# Designing a minibinder against a hemerythrin domain protein

How does a small protein grip a surface where greasy and charged groups sit side by side? This site, on a hemerythrin domain-containing protein from Calditrichota, mixes aromatic and aliphatic side chains with arginines and glutamates, spread over helices and loops. A binder must cover the nonpolar parts without leaving polar groups stranded.

Target sequence: MKRSKYLIPLSWEHHAALVNANRVKRGLEIMAQEQIIREFIDYVWKTDLHPHFDREESVLATGADWQKVPEEFRRHMLDDHREFELLAKTIAEEDDTDRLREAMIRFSDLLDAHVRFEERQLFPAIEKVYDKTTLQRAGKELKKRHVPGCVIWKPEFWKK

Starting binder, 64 residues: MLEELLDNMGLDDLTPEQREKMEKTVKKLEKQYKENPSMSEKEFFAYLIQVLAHMAFFGFDSEF

In silico complex, binder last:
């Protein structure tokens, strides 16, 4: 199925998010230093993910057409976004290495699952029920505010 | 080029079939880019990451 051009900016942000989720997962698997991974997550959260979720909520997931999307999907998106806020705070503040590692594993897993939910279930539902003019107006704002996401990061802690 | 991209993305557990498909795609796109450069080398690298991320995470038969 072909993604609506009006949602492509969000899907590009999702590709970067999946790459970064994978980087976190690999870093944890090869036992990279937790402090290095935490700094990466904090940067990605503040520069990429939190603003991305805010754009989804303020630009796309609003108004009368949003109410046509199944309640289960609407709730799922918002619940995940709120959980990320709690996880990001936990990751930034946790002093116990085991609990920090557990939170970072959860962050990576949730990010992967959340993006797949949006791409495979939520966005198709939006594309099905949104009026063309509603989607076009949202798409214009999403393209204007698009941020490509973190591609370059040092140290590359996910590499052996 | 493929190994550099996969290293950047942290992808090292692809099946031989997936890797072969990615390599064919990258070689095709590199050839097209060399014959008619339409963007900077940095932009092309970022574009390849988008293509490979789509293949790795959403499947090789999907269009985006």
């Amino acid at each position: 199925m072909k993604r609506s051009k009006y949602l492509i900016p969000l899907s590009w942000e999702h590709h970067a998010a999946l790459v970064n989720a994978n980087r976190v997962k690999r870093g944890l698997e090869i036992m990279a230093q937790e402090q290095i991974i935490r700094e990466f997550i904090d940067y990605v959260w503040k520069t990429d993910l939190h603003p991305h979720f805010d754009r989804e909520e303020s630009v796309l997931a609003t108004g009368a057409d949003w109410q046509k999307v199944p309640e289960e999907f609407r709730r799922h998106m918002l619940d995940d976004h709120r959980e990320f806020e709690l996880l990001a705070k936990t990751i930034a503040e946790e002093d116990d290495t085991d609990r920090l590692r557990e939170a970072m594993i959860r962050f990576s897993d949730l990010l992967d699952a959340h993006v797949r939910f949006e791409e495979r279930q939520l966005f198709p539902a939006i594309e099905k029920v949104y009026d063309k003019t509603t989607l076009q107006r949202a798409g214009k704002e999403l393209k204007k505010r698009h941020v490509p996401g973190c591609v370059i990061w040092k140290p590359e802690f996910w590499k052996k | 080029m493929l190994e550099e991209l996969l290293d950047n993305m942290g992808l090292d557990d692809l099946t031989p079939e997936q890797r072969e498909k990615m390599e064919k795609t990258v070689k095709k796109l590199e050839k097209q880019y060399k014959e008619n450069p339409s963007m900077s080398e940095k932009e092309f690298f970022a574009y390849l990451i988008q293509v490979l991320a789509h293949m790795a995470f959403f499947g090789f038969d999907s269009e985006f």

The binder meets the target in two places. The end of its first helix and the following loop lie against target V19, N22, R23, R26, W158 and K159. Its third helix lies against target W12, H15, L18, V19, R116, E119 and V151.

All structures and outcomes here are computational: a prediction, not an assay, decides each verdict. Each mutant makes one substitution in the binder and is compared with the best design so far.

## G10→I

Would one anticipate the G10→I mutant to bind less well than the starting design? Yes, weaker binding is predicted.

G10 sits in the loop after the first helix, where its backbone hydrogen-bonds to target N22. With isoleucine, the binder cannot be placed reliably. Glycine allows backbone angles that a β-branched residue resists, so the loop may lose its shape.

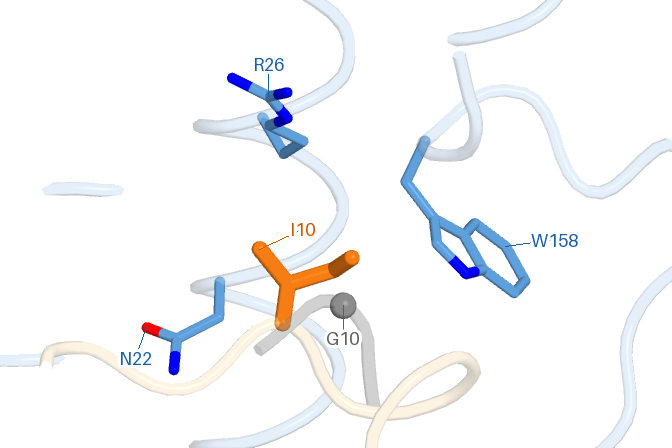
G10→I near target N22, R26 and W158, with the old side chain in gray, the new one in orange and target residues in blue. These views use one predicted model apiece and draw its polar contacts as dashes; some don't hold up in repeat predictions, and the text doesn't count them.

## Q50→L

How does Q50→L alter the way the binder recognises the target? Predicted recognition is about the same, so the starting design stays.

Q50, in the third helix, rests on target W12 and hydrogen-bonds to its backbone and to target H15. Leucine gives up those bonds and lies against W12, H15 and A16. Elsewhere, binder N8 gains a hydrogen bond to target E156, and binder K42 and F45 reach target I152. The gains and losses seem to cancel.

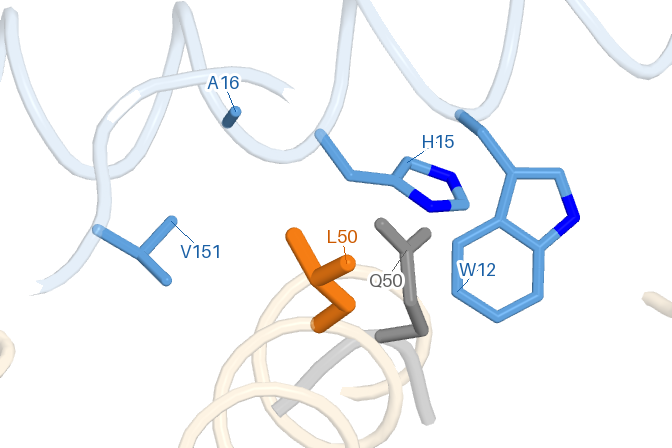
Q50→L beside target W12, H15, A16 and V151.

## N8→S

Does the binder bind the target better with N8→S? Yes, better binding is predicted, and this mutant becomes the best design so far.

N8, in the first helix, hydrogen-bonds to target R23 through both backbone and side chain. Serine keeps both links and adds a backbone hydrogen bond to target W158, perhaps because a shorter side chain allows a closer approach. Binder F45 also meets target I152, while binder Q50 loses its bond to target H15.

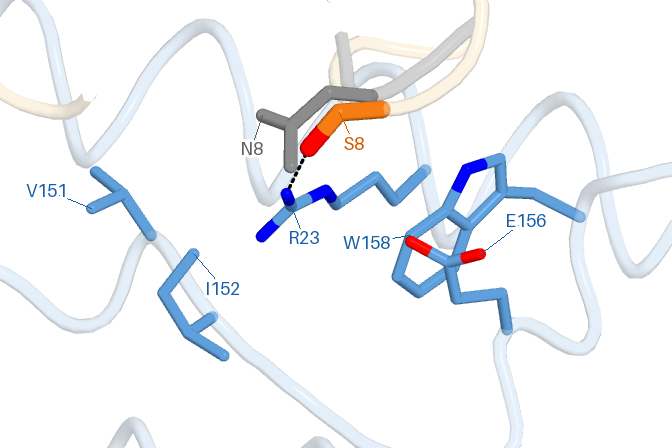
N8→S among target R23, I152, E156 and W158.

## M9→I

Is M9→I positive, negative or null for affinity? Negative, according to the prediction.

M9, in the first helix, leans on target V19 and makes a backbone hydrogen bond to target N22. Isoleucine retains both, and binder Q50 even gains a hydrogen bond to target W12, so the contacts do not explain the decline. Methionine's flexible, unbranched chain may simply fit better.

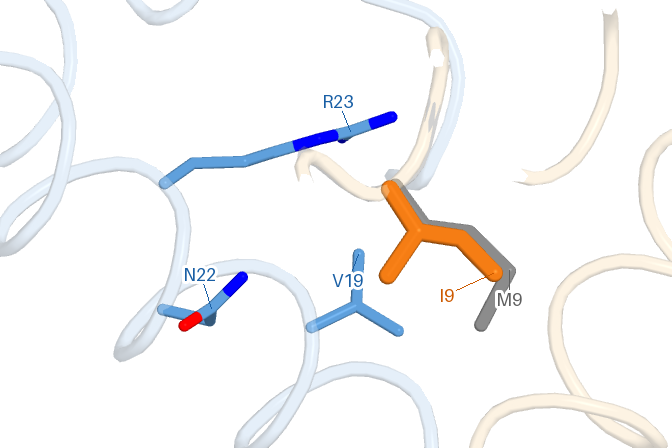
M9→I beside target V19, N22 and R23.

## A53→R

Would one anticipate weaker binding from A53→R? Yes, predicted binding is far weaker.

A53 sets its methyl group against target H15 from the third helix. The arginine mutant has no dependable binding pose. A long, charged side chain probably cannot fit where the helix runs so close to the target.

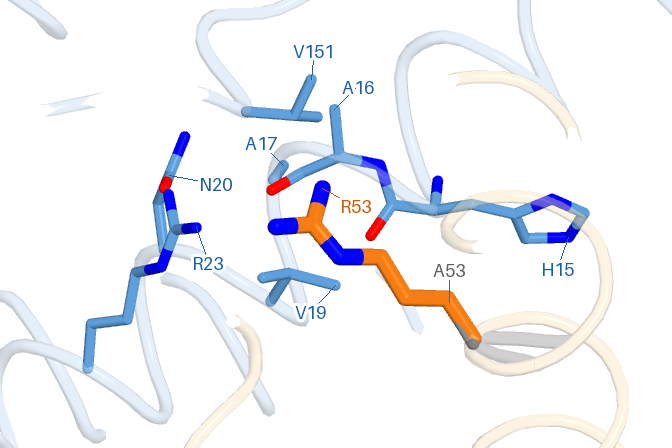
A53→R laid onto the earlier design's pose, near target H15, A16, V19 and R23.

## G10→K

What does G10→K do to recognition of the target? Predicted recognition worsens sharply.

Glycine's backbone bond to target N22 gives way to an uncertain arrangement of the two proteins. Lysine would bring positive charge near target R23 and R26, but uncharged isoleucine also does poorly here, so the loss of glycine is the likelier shared cause.

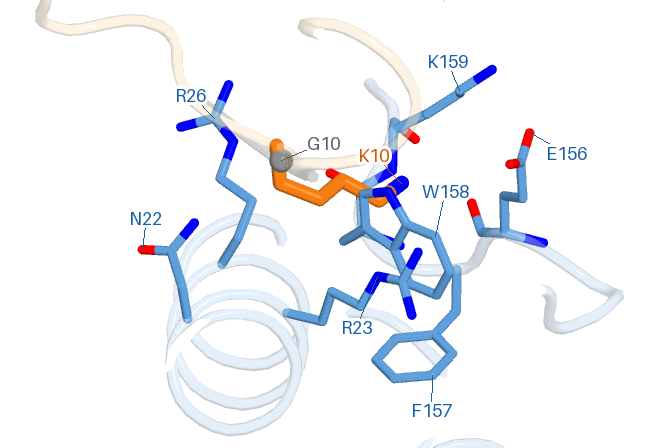
G10→K laid onto the earlier design's pose, near target N22, R23, R26 and W158.

## Q50→E

Is binding better with Q50→E? No, it is predicted to be worse.

Glutamate still touches target W12, but it lacks the amide NH₂ that can donate to that residue's backbone, and the hydrogen bond disappears. Binder Y47 also loses contact with W12. A charge is probably harder to accommodate on this patch than neutral glutamine or leucine.

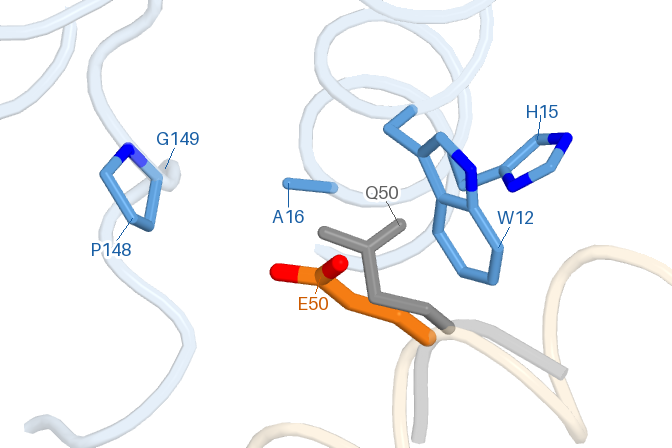
Q50→E beside target W12, H15 and A16.

## M9→R

How would you rate M9→R for affinity: positive, negative or null? Strongly negative, by prediction.

Methionine covers target V19, whereas the arginine mutant settles into no clear pose. A charged group is a poor partner for valine, and nearby target R23 may repel it.

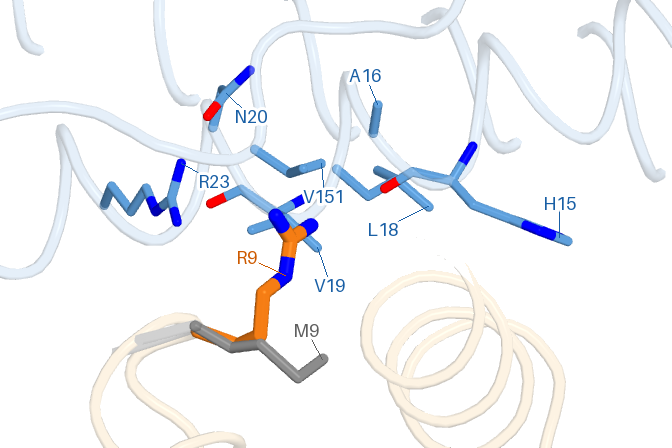
M9→R laid onto the earlier design's pose, near target L18, V19 and R23.

## M9→Y

Should the M9→Y mutant bind less well than the best design so far? Yes, much weaker binding is anticipated.

Again the fit against target V19 and N22 gives way to an unreliable pose. Tyrosine is uncharged, but its ring is broad and rigid. Together, the substitutions at position 9 suggest a space suited to a slender, pliable, nonpolar chain.

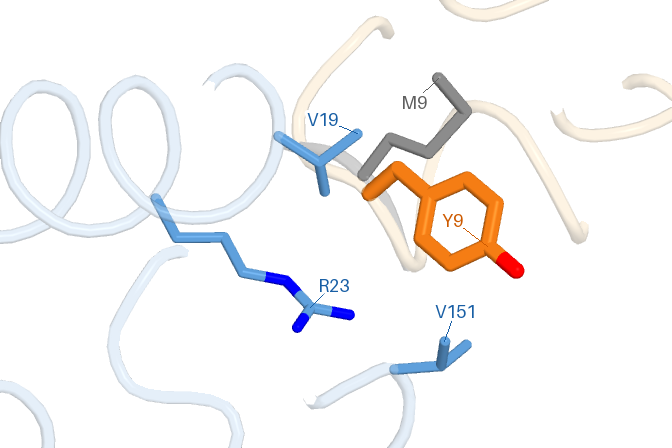
M9→Y near target V19, R23 and V151.

## Q50→L revisited

How does Q50→L alter recognition now that the binder carries S8? Predicted recognition improves, and the mutant with S8 and L50 becomes the best design so far.

Leucine again trades the hydrogen bond to the backbone of target W12 for packing against W12, H15 and A16. Binder A46 reaches target I152, while binder Y47 leaves W12. Why the different result? With S8 present, Q50 already lacks its bond to H15, so replacing it may cost less. A substitution's value can depend on the rest of the design.

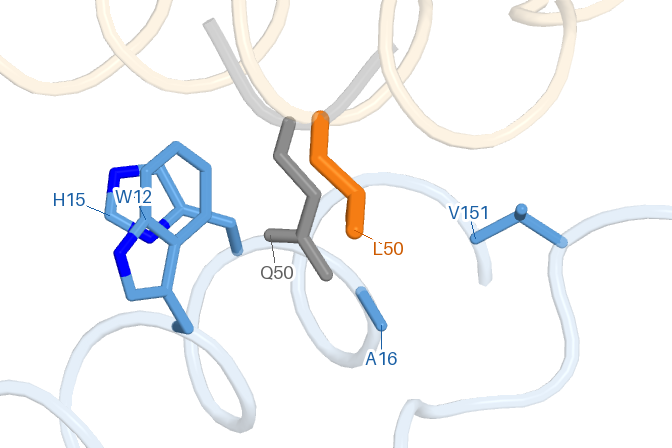
Q50→L with target W12, H15, A16 and V151.

## L11→I

Does L11→I give better binding? No, predicted binding is about the same, and L11 stays.

Either side chain at this loop position only grazes target N22. Binder L50 gains contact with target V151, and binder F57 a backbone hydrogen bond to target R120, yet neither brings a clear benefit.

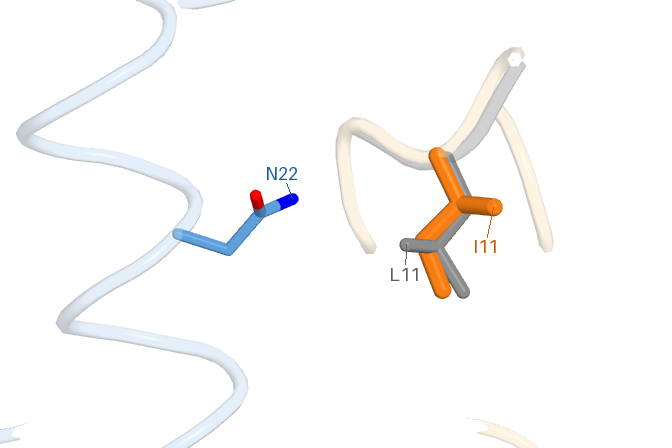
L11→I next to target N22.

## I49→L

Is the effect of I49→L on affinity positive, negative or null? The predicted effect is strongly negative.

I49, in the third helix, bridges target V19 and V151. Leucine keeps only V151, and binder K42 and A46 lose target I152. The two side chains have the same atoms but branch at different points, and isoleucine's shape appears to be what reaches both valines.

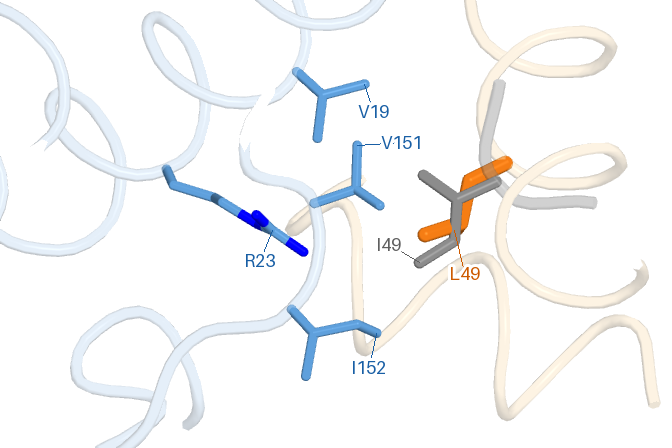
I49→L among target V19, R23, V151 and I152.

## H54→T

Would one expect H54→T to weaken binding? Yes, a large loss is predicted.

H54, in the third helix, both touches and hydrogen-bonds to target H15. Threonine does the same, so the contacts leave this result unexplained. The histidine ring may cover its partner more fully, and β-branched threonine may suit the helix less well.

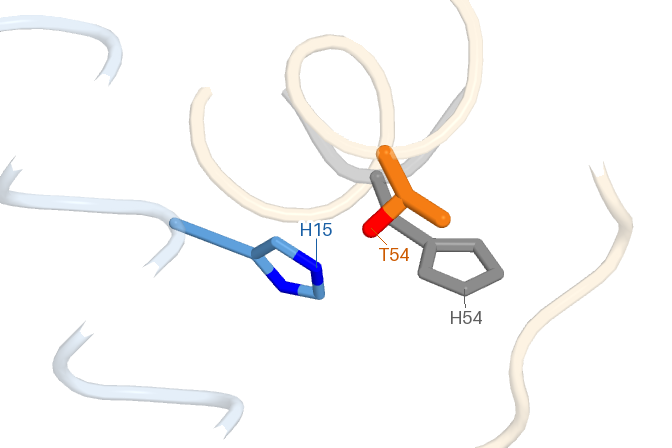
H54→T against target H15.

## L11→M

How does recognition change with L11→M? It is predicted to worsen.

Methionine, like leucine, only brushes target N22. Binder L50 gains target V151, as it does with isoleucine here, but this time binder F57 loses target V19. The effect may therefore be indirect, passed from the loop to the third helix.

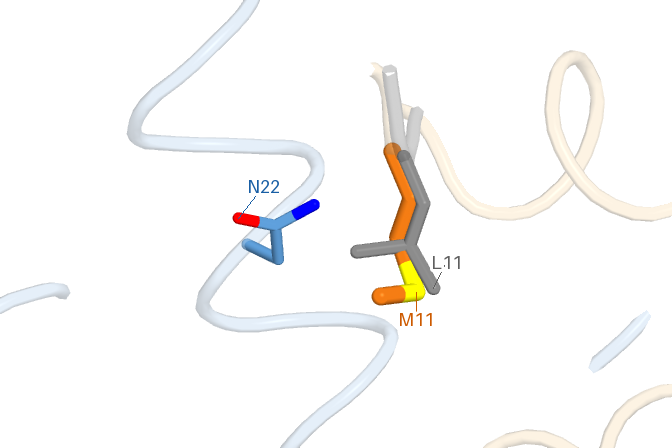
L11→M next to target N22.

## F45→S

Does the binder hold the target better with F45→S? No, weaker binding is expected.

F45, in the third helix, lies against I152 in a target loop. Serine makes no lasting contact with the target, and binder A46 loses I152 too. A small polar group seems unable to replace the ring's nonpolar surface.

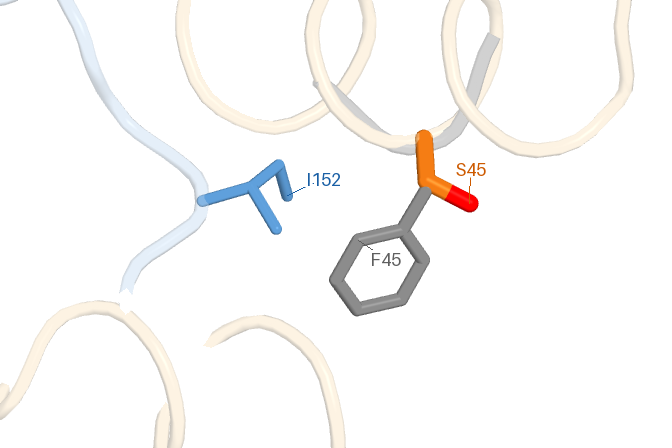
F45→S near target I152.

## F58→L

Would you rate F58→L positive, negative or null for affinity? Positive, by prediction, and this mutant becomes the best design so far.

F58, late in the third helix, contacts target H15, L18 and E119. Leucine lets go of H15, keeps the other two and adds a backbone hydrogen bond to target R120. Farther up the helix, binder Y47 and V51 meet target W12, and the backbone of binder L50 bonds to H15. The smaller side chain may let the whole helix sit more snugly.

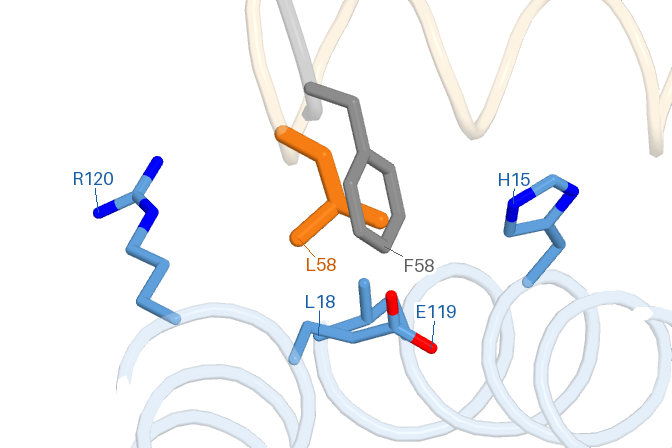
F58→L among target H15, L18, E119 and R120.

## I49→L revisited

With L58 in place, would one anticipate I49→L to bind less well? Yes, weaker binding is predicted, though the drop is smaller than before.

Leucine again keeps target V151 and loses target V19, this time without losses elsewhere. The repetition supports the inference that position 49 needs to span both valines.

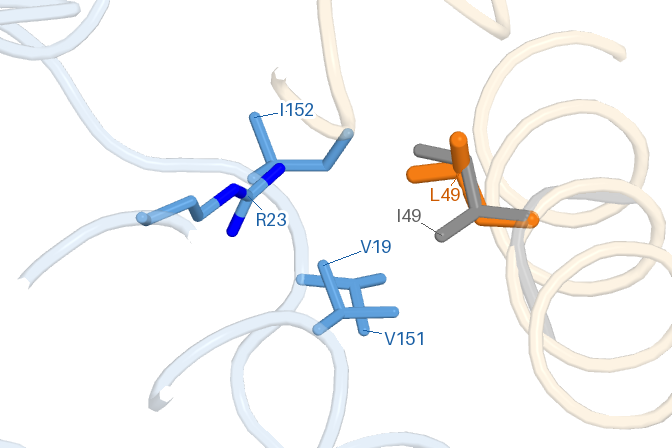
I49→L with target V19, R23, V151 and I152.

## G10→N

How does G10→N affect recognition? Predicted recognition is far worse.

Asparagine can often stand in for glycine in turns, yet this mutant has no trustworthy pose in which to judge the backbone bond to target N22. Nonpolar, charged and neutral polar replacements all do poorly, which suggests that the loop needs glycine's flexibility, its small size or both.

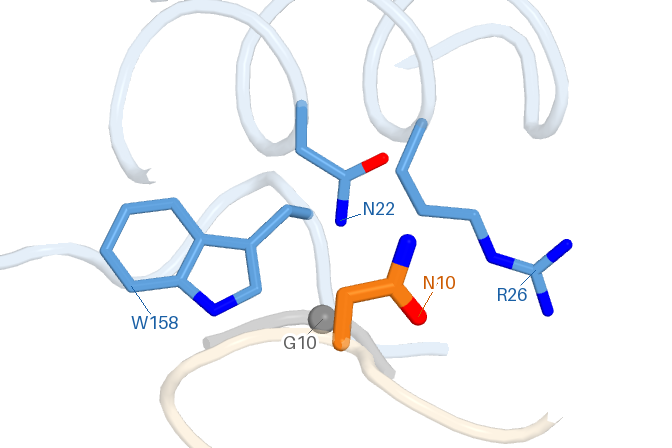
G10→N near target N22, R26 and W158.

## Q18→E

Does Q18→E improve binding? No, the prediction is about the same, and Q18 stays.

Binder position 18 lies in the second helix, where neither glutamine nor glutamate keeps in contact with the target. The added charge is probably too distant to matter.

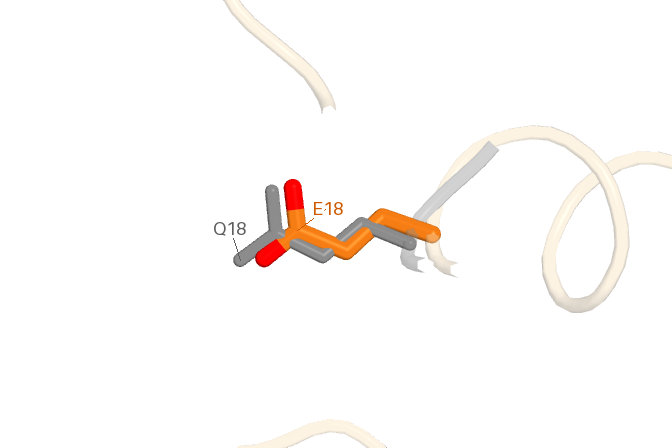
Q18→E, with no target residue close enough to be drawn.

## The resulting design

The best design overall carries N8→S, Q50→L and F58→L. It is predicted to bind far better than the starting design, with a confidently modelled interface.

Final sequence: MLEELLDSMGLDDLTPEQREKMEKTVKKLEKQYKENPSMSEKEFFAYLILVLAHMAFLGFDSEF

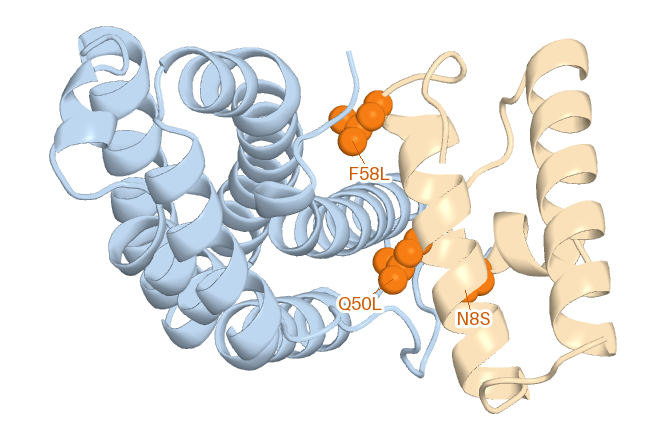
The whole final complex, with the target in pale blue, the binder in pale orange and the side chains that differ from the start as orange spheres.

## What this target wants

The predictions favor a third helix with closely fitted, mostly nonpolar side chains. Binder position 45 suits a large hydrophobic group against target I152, and position 49 suits isoleucine across target V19 and V151. With S8 present, leucine at 50 is preferred over target W12, H15 and A16. Small A53 and the ring of H54 face target H15, and leucine at 58 suits target L18 and E119 better than phenylalanine does.

At the first helix and loop, the predictions favor a small polar serine at 8 for target R23 and W158, flexible methionine at 9 for target V19, and glycine at 10 beside target N22. Binder D7 bonds to target W158, binder D12 forms a salt bridge with target R26, and binder F57 covers target L18, V19 and N22, but these three are untested by substitution.

The predictions argue against replacing G10, putting branched, aromatic or charged groups at 9, introducing charge at 50 or 53, and shrinking 45 or 54. Even changes as mild as I49→L or L11→M can lower predicted binding, so shape deserves as much attention as hydrophobicity.